The chemical problem at this site on phosphoribosyl-ATP pyrophosphatase, an enzyme from Actinomycetota, was its mixed surface. Glutamate-rich helices lay beside hydrophobic patches and a polar loop, and an antibody Fv had to accommodate all of them at once.

The target sequence: MTFEELYNLLEQKKLANPDESNSAMYLALGSSAIGKKVLEEAAESWMAAEFESKENTCAEIAQLLYWTALLAVSANISLEELQNEL

The starting Fv: VH: QVQLVQSGAEVKKPGASVKVSCRASGYSITDNPLSWVRQAPGQGLEWMGWIYAESGKSDYSQKLQGRVTMTTDTSTNTVYMELRTLQSDDTAVYYCARDDSVAEVLSGLRGRGVWGQGTTVTVSS VL: DVVMTQSPLSLPVTLGQPASISCRSSQSLVEGFGIRLLNWFQQGPGQSPRRLIYKASRRASGVPDRFSGSGSGTDFTLKISRVEAEDVGVYYCMQTAKMPRTFGGGTKVEIK

This is the structural model for those sequences.
């Protein structure tokens, strides 16, 4: 799955039933709940990079990318808008 | 240190209501959603629902929808679970639980979560 | 609701021997970039449950390395490489992929 594919999937989750997936549930909870997950996953990524395997670090960074994408979607940022800042 | 301390045991008759409290210390209940889980005697664990104090949003299991209400009091850092129209099969130990926060991850307490000690509710006629 | 099926329901084991517990879900528990939304809990006699494994394979802090989790999709396994006396209790899997969150029925581990 590419980042673009993930982003599009998460945008579809904005309209989904919150019971349908963890992503849809967090979108219903709002950006504050999602932002706290971003901070948590950033900490997991840092600790993995310092103390764990390359495999664990890669997995945690991928999950950080997921949570940051979900945060952006919750803030109504399109992928194009986000990409314009890179 | 993060703790969840629950109210004491309750004995109720069918048709009554019970309200169990879960008082947090060492963190603010606005930091993370808090869940309630129950366990009938000799049975497995059943997830009841959760509440996010910051937004006031909650989500309940379909089985309990309409009979359960979760509320918060941020001034006392306490979450409440009220179960109405009690039946004998509501007899259980009721737990509150929270997942890790950033502080636990950075302090090396990752993945364990925090659970209350449990509250026994007995419903008998 | 996502149905979580554990096997075996009872697992008598000799001290020092391996143990393996299966958890099967009625729906995939994988989301996002391969996030596996499956947890394992242990409940000792008279105690609150404790999480052993999160994200299918990550050990919680303080959990001995004799515990390992594996699996993806709908099939997950908890292994104890050498059972010790303190491992007695009931083990539950729990999914967080869909609401409501659901537990497996439990596996009672006992020393025979």
């Amino acid at each position: 799955m590419t980042f673009e594919e993930l982003y599009n999937l998460l945008e579809q989750k904005k309209l989904a039933n919150p019971d349908e997936s963890n992503s849809a549930m967090y979108l219903a909870l709002g950006s504050s709940a999602i932002g706290k997950k971003v901070l948590e996953e950033a900490a997991e990524s840092w600790m993995a990079a310092e103390f764990e395997s390359k495999e664990n670090t890669c997995a945690e960074i991928a999950q950080l990318l997921y949570w940051t994408a979900l945060l952006a979607v919750s803030a109504n940022i399109s992928l194009e808008e986000l990409q314009n800042e890179l | 240190q993060v703790q969840l301390v629950q109210s004491g045991a309750e004995v109720k008759k069918p048709g009554a209501s019970v309200k169990v409290s879960c008082r947090a210390s060492g963190y603010s209940i606005t930091d993370n959603p808090l869940s309630w889980v129950r366990q009938a005697p000799g049975q497995g664990l059943e997830w009841m629902g959760w509440i996010y104090a910051e937004s006031g949003k909650s989500d309940y299991s379909q089985k309990l929808q309409g009979r359960v209400t979760m509320t918060t009091d941020t001034s006392t850092n306490t979450v409440y679970m009220e179960l109405r129209t009690l039946q004998s099969d509501d007899t259980a130990v009721y737990y509150c639980a929270r997942d890790d926060s950033v502080a636990e991850v950075l302090s090396g307490l990752r993945g364990r979560g925090v659970w209350g000690q449990g509250t026994t509710v007995t419903v008998s006629s | 609701d996502v149905v979580m099926t554990q096997s075996p329901l009872s697992l008598p084991v000799t001290l020092g021997q391996p143990a393996s517990i299966s958890c099967r879900s009625s729906q995939s528990l994988v989301e996002g970039f391969g996030i596996r939304l499956l947890n394992w809990f242990q409940q000792g006699p008279g105690q609150s449950p404790r999480r052993l494994i999160y994200k299918a394979s990550r050990r919680a802090s303080g959990v001995p390395d004799r515990f390992s989790g594996s699996g993806s999709g709908t099939d997950f396994t908890l292994k104890i490489s050498r059972v010790e006396a303190e491992d007695v209790g009931v083990y539950y899997c729990m999914q967080t992929a869909k609401m409501p969150r659901t537990f497996g029925g439990g596996t009672k581990v006992e020393i025979k």

Nothing here was measured: the structures were computed, and the effect of each substitution was inferred from those predictions. Residue numbers run sequentially along each chain and follow no antibody scheme. Each candidate was made from, and compared with, the best design so far, called the incumbent.

The first candidate, heavy-chain p.Tyr52Met/p.Leu106Val/light-chain p.Lys55Arg, had far weaker predicted binding than the starting Fv. Originally, heavy-chain Tyr52 lay against target Leu29 and Ala33 and hydrogen-bonded to Lys36, while heavy-chain Leu106 rested on target Ala43 and Trp46. Light-chain Lys55 formed salt bridges with target Glu41 and Glu60 and a hydrogen bond with Gln63. The candidate could not be placed reliably on the target, so its contacts were unknown, and no single substitution could be blamed. All three were dropped.

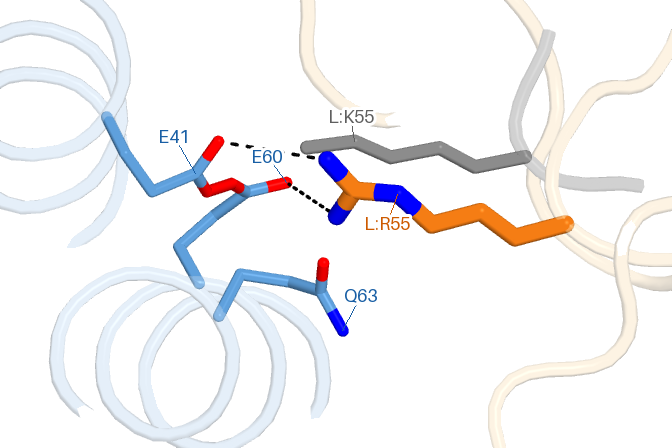
Light-chain p.Lys55Arg near target Glu41, Glu60 and Gln63, with the old side chain in gray, the new one in orange and target residues in blue. Only one of the repeated predictions is pictured each time, with dashes for its possible hydrogen bonds; only those that persist from model to model count as bonds in the text.

Light-chain p.Ile35Met strengthened predicted binding, and this candidate became the incumbent. Isoleucine at this CDR-L1 position had contacted target Gln63 and Tyr66; methionine kept those partners and also reached Trp67. Its longer, unbranched side chain probably followed the helix surface more easily than the stiffer isoleucine.

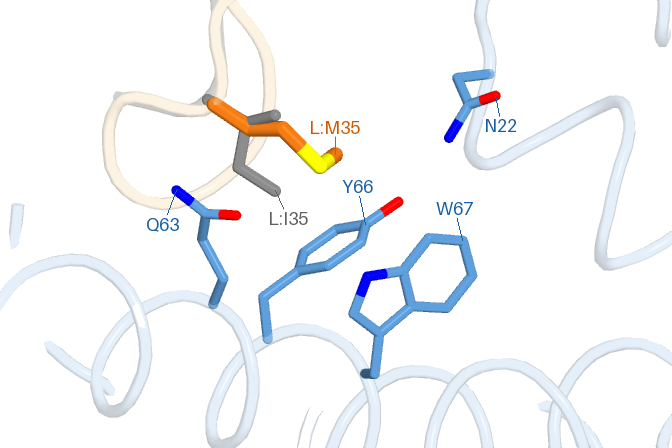
Light-chain p.Ile35Met with target Asn22, Gln63, Tyr66 and Trp67.

With light-chain p.Glu31Asp, predicted binding was far weaker, and the incumbent stayed. Glu31, in CDR-L1, had nestled against target Asn22 and Ser23, hydrogen-bonding to their backbone and to the serine side chain. The aspartate variant gave no trustworthy model of the complex. Aspartate has the same charge but is one methylene shorter, so the likely problem was reach.

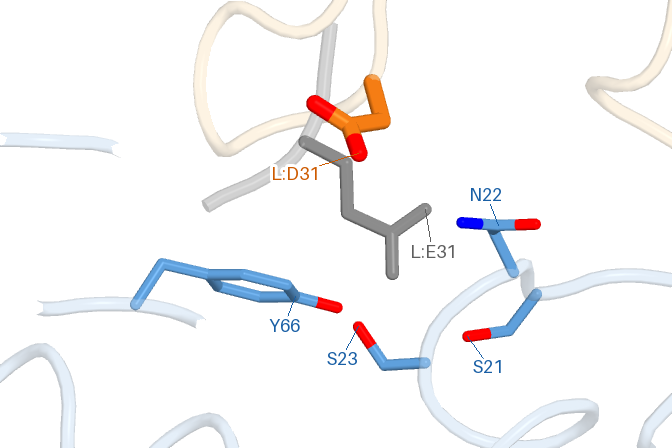
Light-chain p.Glu31Asp with target Ser21, Asn22, Ser23 and Tyr66.

Heavy-chain p.Tyr52Pro left predicted binding about the same and was not carried forward. Proline at this CDR-H2 position still touched target Leu29, but gave up the tyrosine's contact with Ala33 and its hydrogen bond to Lys36. Those interactions seemed dispensable. That hinted that losing tyrosine was not enough to explain the first candidate's result, although methionine was never tested there alone.

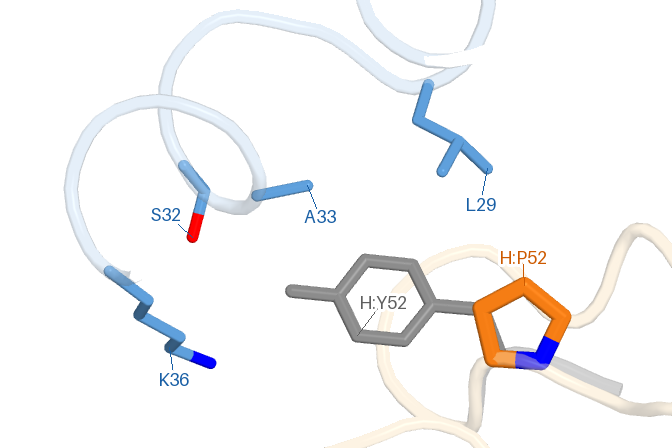
Heavy-chain p.Tyr52Pro beside target Leu29, Ser32, Ala33 and Lys36.

Light-chain p.Leu37Phe made no appreciable difference to predicted binding, so leucine stayed. Both side chains at this CDR-L1 position leaned on target Asn22, and the aromatic ring found no further partner. Light-chain Glu31 picked up a hydrogen bond to target Ser21, a reminder that an extra bond in a model need not bring a net gain.

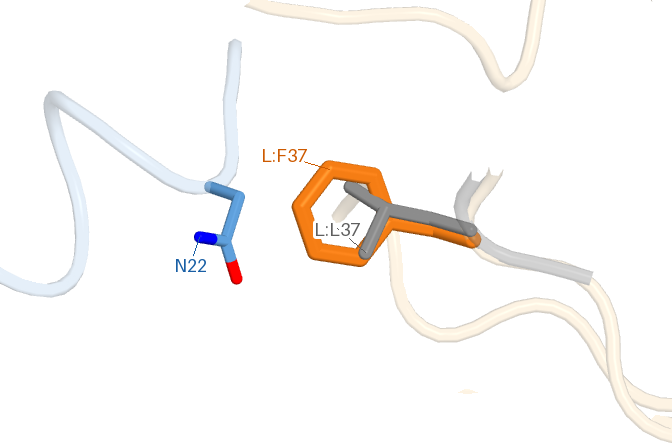
Light-chain p.Leu37Phe next to target Asn22.

Predicted binding became weaker with light-chain p.Met35Ala. Methionine had covered target Gln63, Tyr66 and Trp67, whereas alanine made no persistent contact. Nearby, light-chain Phe33 also lost its hold on target Met1, Thr2 and Leu65. The order of alanine, then isoleucine, then methionine suggested that reach at position 35 mattered, both for direct packing and perhaps for seating the rest of the loop. Methionine was retained.

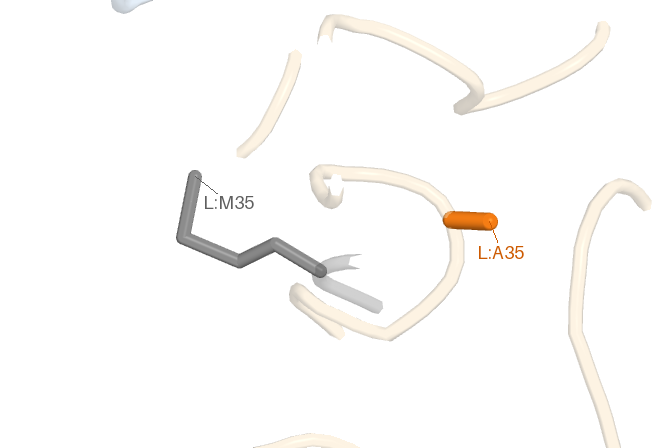
Light-chain p.Met35Ala, with the old binder superimposed on the new pose and no target residue near enough to draw.

The light-chain p.Glu31Val candidate was predicted to bind more weakly than the incumbent and was set aside. Valine touched target Tyr66 but could not replace the glutamate's hydrogen bonds to Asn22 and Ser23. Other hydrogen bonds went too: light-chain Tyr54 to target Glu44, light-chain Lys98 to the target Glu20 backbone, and light-chain Met99 to the target Asp19 backbone. Taken with the aspartate result, this suggested that the position needed both length and a hydrogen-bond acceptor.

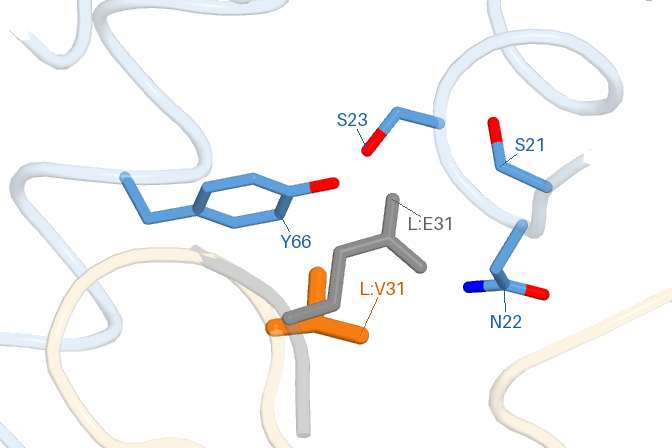
Light-chain p.Glu31Val among target Ser21, Asn22, Ser23 and Tyr66.

Light-chain p.Gly32Lys weakened predicted binding sharply, and glycine was kept. This CDR-L1 glycine had only grazed target Met1, Leu6 and Tyr66. Lysine settled against target Met1, and light-chain Phe33 gained contact with target Tyr66, but light-chain Glu31 lost its packing against target Asn22 and its hydrogen bonds to the Asn22 and Ser23 backbone. Glycine takes little room and permits unusual backbone angles, so a large replacement may have pulled its neighbour out of position.

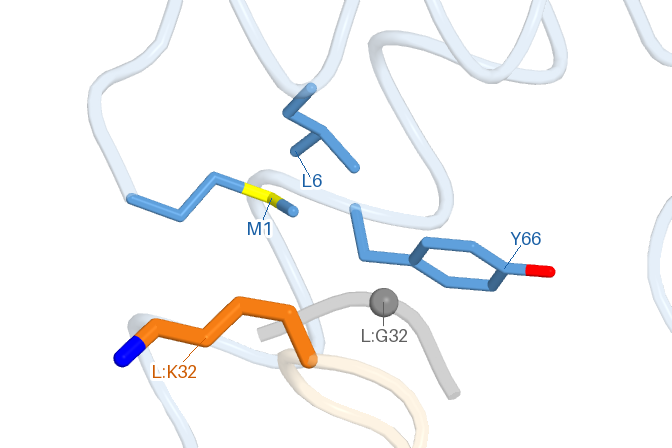
Light-chain p.Gly32Lys with target Met1, Leu6 and Tyr66.

Light-chain p.Lys55His gave weaker predicted binding and was discarded. The CDR-L2 lysine had bridged target Glu41 and Glu60 while hydrogen-bonding to Gln63; histidine held no stable contact. A new hydrogen bond from heavy-chain Tyr52 to the target Ala33 backbone evidently did not compensate. Histidine is shorter and mostly uncharged at neutral pH, which probably made it a poor match for this acidic patch.

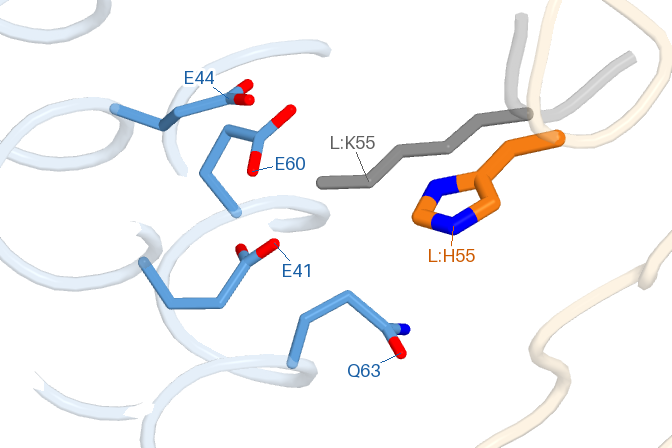
Light-chain p.Lys55His near target Glu41, Glu44, Glu60 and Gln63.

After light-chain p.Met99Trp, predicted binding was essentially unchanged, and the incumbent stood. Tryptophan at this CDR-L3 position lay against target Asp19 and Met25, as methionine had, though the main-chain hydrogen bond with Asp19 was gone. The site apparently had room for a large ring without rewarding it.

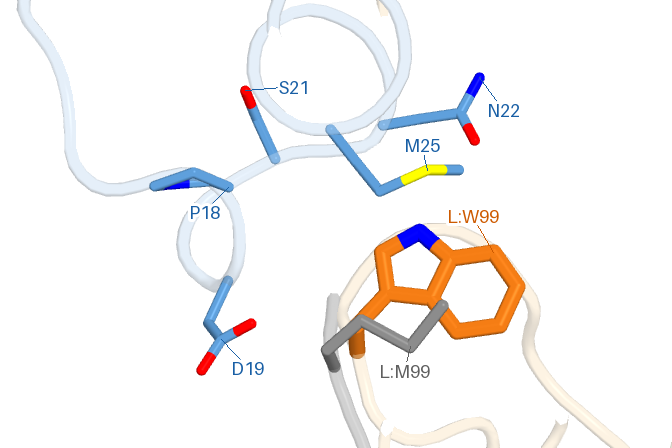
Light-chain p.Met99Trp with target Pro18, Asp19, Ser21, Asn22 and Met25.

For heavy-chain p.Val102Ile/p.Val105Leu/light-chain p.Leu37Asn, predicted binding was weaker, and none of the substitutions was kept. In CDR-H3, Val102 had touched target Leu39 and Glu40, but isoleucine retained only Leu39. Heavy-chain Leu105 added target Glu40 to the valine's Ala43 and Glu44 contacts, while heavy-chain Leu106 lost Ala43. Light-chain Asn37 no longer engaged target Asn22. Extra bulk may have unsettled CDR-H3, or the lost light-chain packing may have mattered; this candidate could not separate the two.

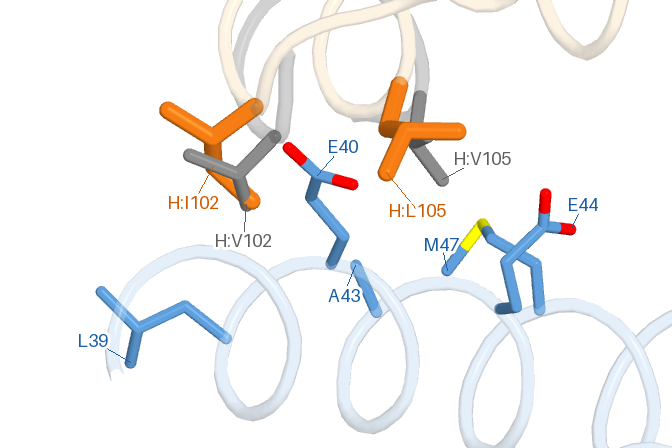
Heavy-chain p.Val102Ile/p.Val105Leu against target Leu39, Glu40, Ala43, Glu44 and Met47.

Predicted binding was stronger with light-chain p.Thr96His, which was carried into the new incumbent. Threonine and histidine at this CDR-L3 position both merely brushed target Asn22, so the contacts did not explain the gain.

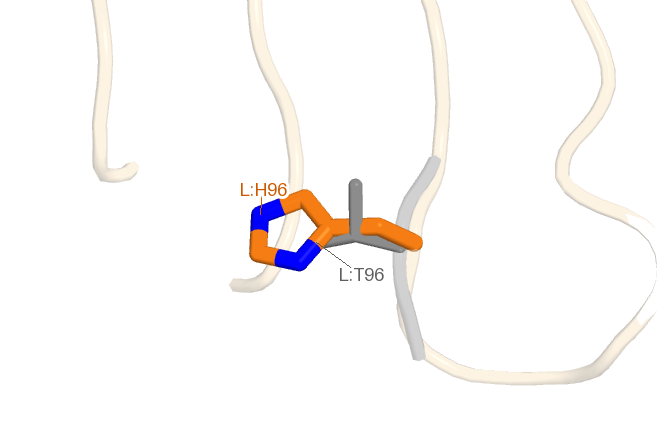
Light-chain p.Thr96His, with no target residue close enough to be shown.

Heavy-chain p.Pro33Ile/p.Gly56Asp/light-chain p.Ala97Tyr produced stronger predicted binding and took over as the incumbent. In CDR-H1, Pro33 had made no lasting contact, whereas isoleucine met target Tyr26 and Leu29, a natural hydrophobic pairing. Heavy-chain position 56, in CDR-H2, had no consistent partner before or after. In CDR-L3, Tyr97 preserved the alanine's main-chain hydrogen bond with target Asn22 and added packing against Ser21.

Light-chain Glu31 also gained a salt bridge to target Lys13 and a hydrogen bond to Ser21, while losing its bond to the Asn22 backbone. Light-chain Lys98 lost its hydrogen bond to the target Glu20 backbone. The added packing and new salt bridge were plausible contributors, but the credit belonged to the set as a whole.

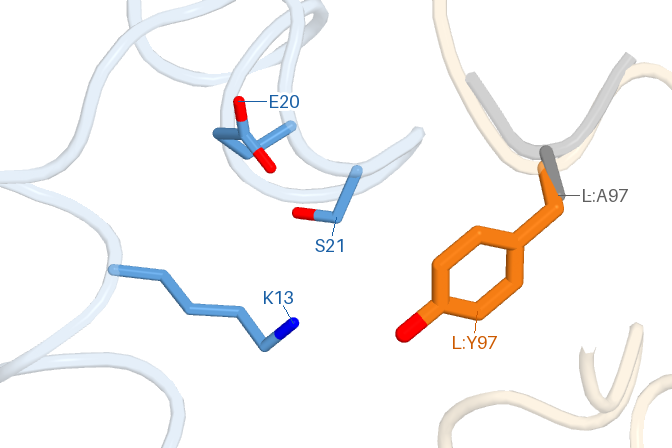
Light-chain p.Ala97Tyr with target Lys13, Glu20 and Ser21.

Heavy-chain p.Glu54Tyr was level with the incumbent in predicted binding and was not adopted. This CDR-H2 substitution traded a salt bridge with target Lys36 for packing against Ser32. The two may have been of similar worth, since a surface salt bridge often gains little once the cost of displacing water is paid.

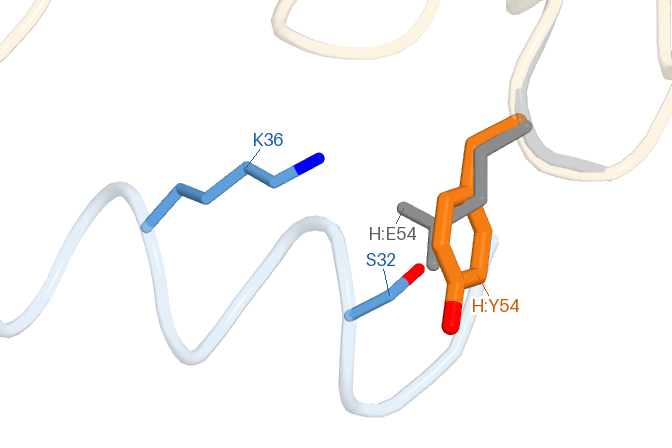
Heavy-chain p.Glu54Tyr beside target Ser32 and Lys36.

Predicted binding hardly moved with heavy-chain p.Asp31Asn, and aspartate remained. Either residue at this CDR-H1 position made only glancing contact with target Lys36, so the charge seemed to matter little. Heavy-chain Ser55 gained a hydrogen bond to the target Leu29 backbone, while those from heavy-chain Thr30 to target Lys36 and from heavy-chain Lys57 to the target Ala28 backbone disappeared.

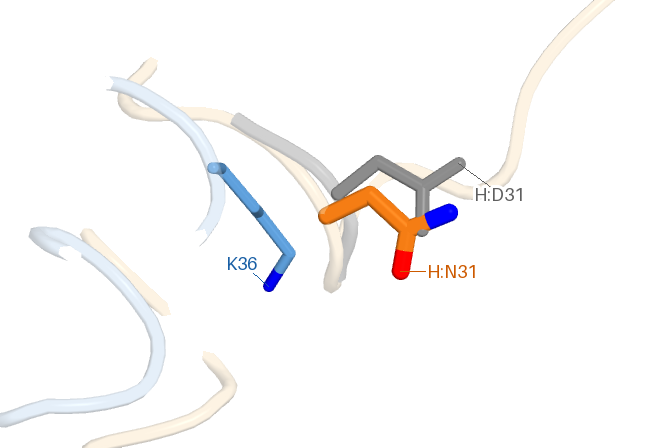
Heavy-chain p.Asp31Asn near target Lys36.

The best design overall carried heavy-chain p.Pro33Ile/p.Gly56Asp and light-chain p.Ile35Met/p.Thr96His/p.Ala97Tyr. Its predicted binding was far stronger than that of the starting Fv, and its interface was modelled with confidence.

Its sequence: VH: QVQLVQSGAEVKKPGASVKVSCRASGYSITDNILSWVRQAPGQGLEWMGWIYAESDKSDYSQKLQGRVTMTTDTSTNTVYMELRTLQSDDTAVYYCARDDSVAEVLSGLRGRGVWGQGTTVTVSS VL: DVVMTQSPLSLPVTLGQPASISCRSSQSLVEGFGMRLLNWFQQGPGQSPRRLIYKASRRASGVPDRFSGSGSGTDFTLKISRVEAEDVGVYYCMQHYKMPRTFGGGTKVEIK

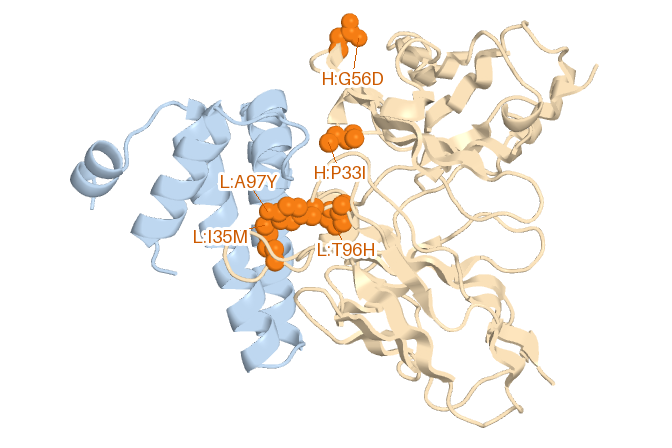
The whole final complex, with the target in pale blue, the Fv in pale orange and the side chains that differ from the start as orange spheres.

Against this target, the predictions made their clearest demands on the light chain. They favored a full-length glutamate at light-chain 31 for the target's Ser21 to Ser23 stretch, glycine at 32, and lysine at 55 between target Glu41 and Glu60. Light-chain 35 did best with long, flexible methionine against target Gln63 and Tyr66, although its Trp67 contact did not persist in the final model. Histidine at light-chain 96 was favored for reasons unknown, and heavy-chain Ile33 and Asp56 with light-chain Tyr97 were favored as a group.

The modelled interface also rested on hydrophobic packing by light-chain Phe33 and heavy-chain Trp50, Val102, Val105 and Leu106, and on salt bridges from light-chain Arg58 and heavy-chain Arg110 to target glutamates, though none of these was tested alone. Heavy-chain 31, 52 and 54 and light-chain 37 and 99 each tolerated a substitution without benefit. The predictions argued against shortening light-chain Glu31 or making it hydrophobic, putting a large side chain at light-chain 32, trimming light-chain 35 to alanine, and giving up the long, positively charged side chain at light-chain 55.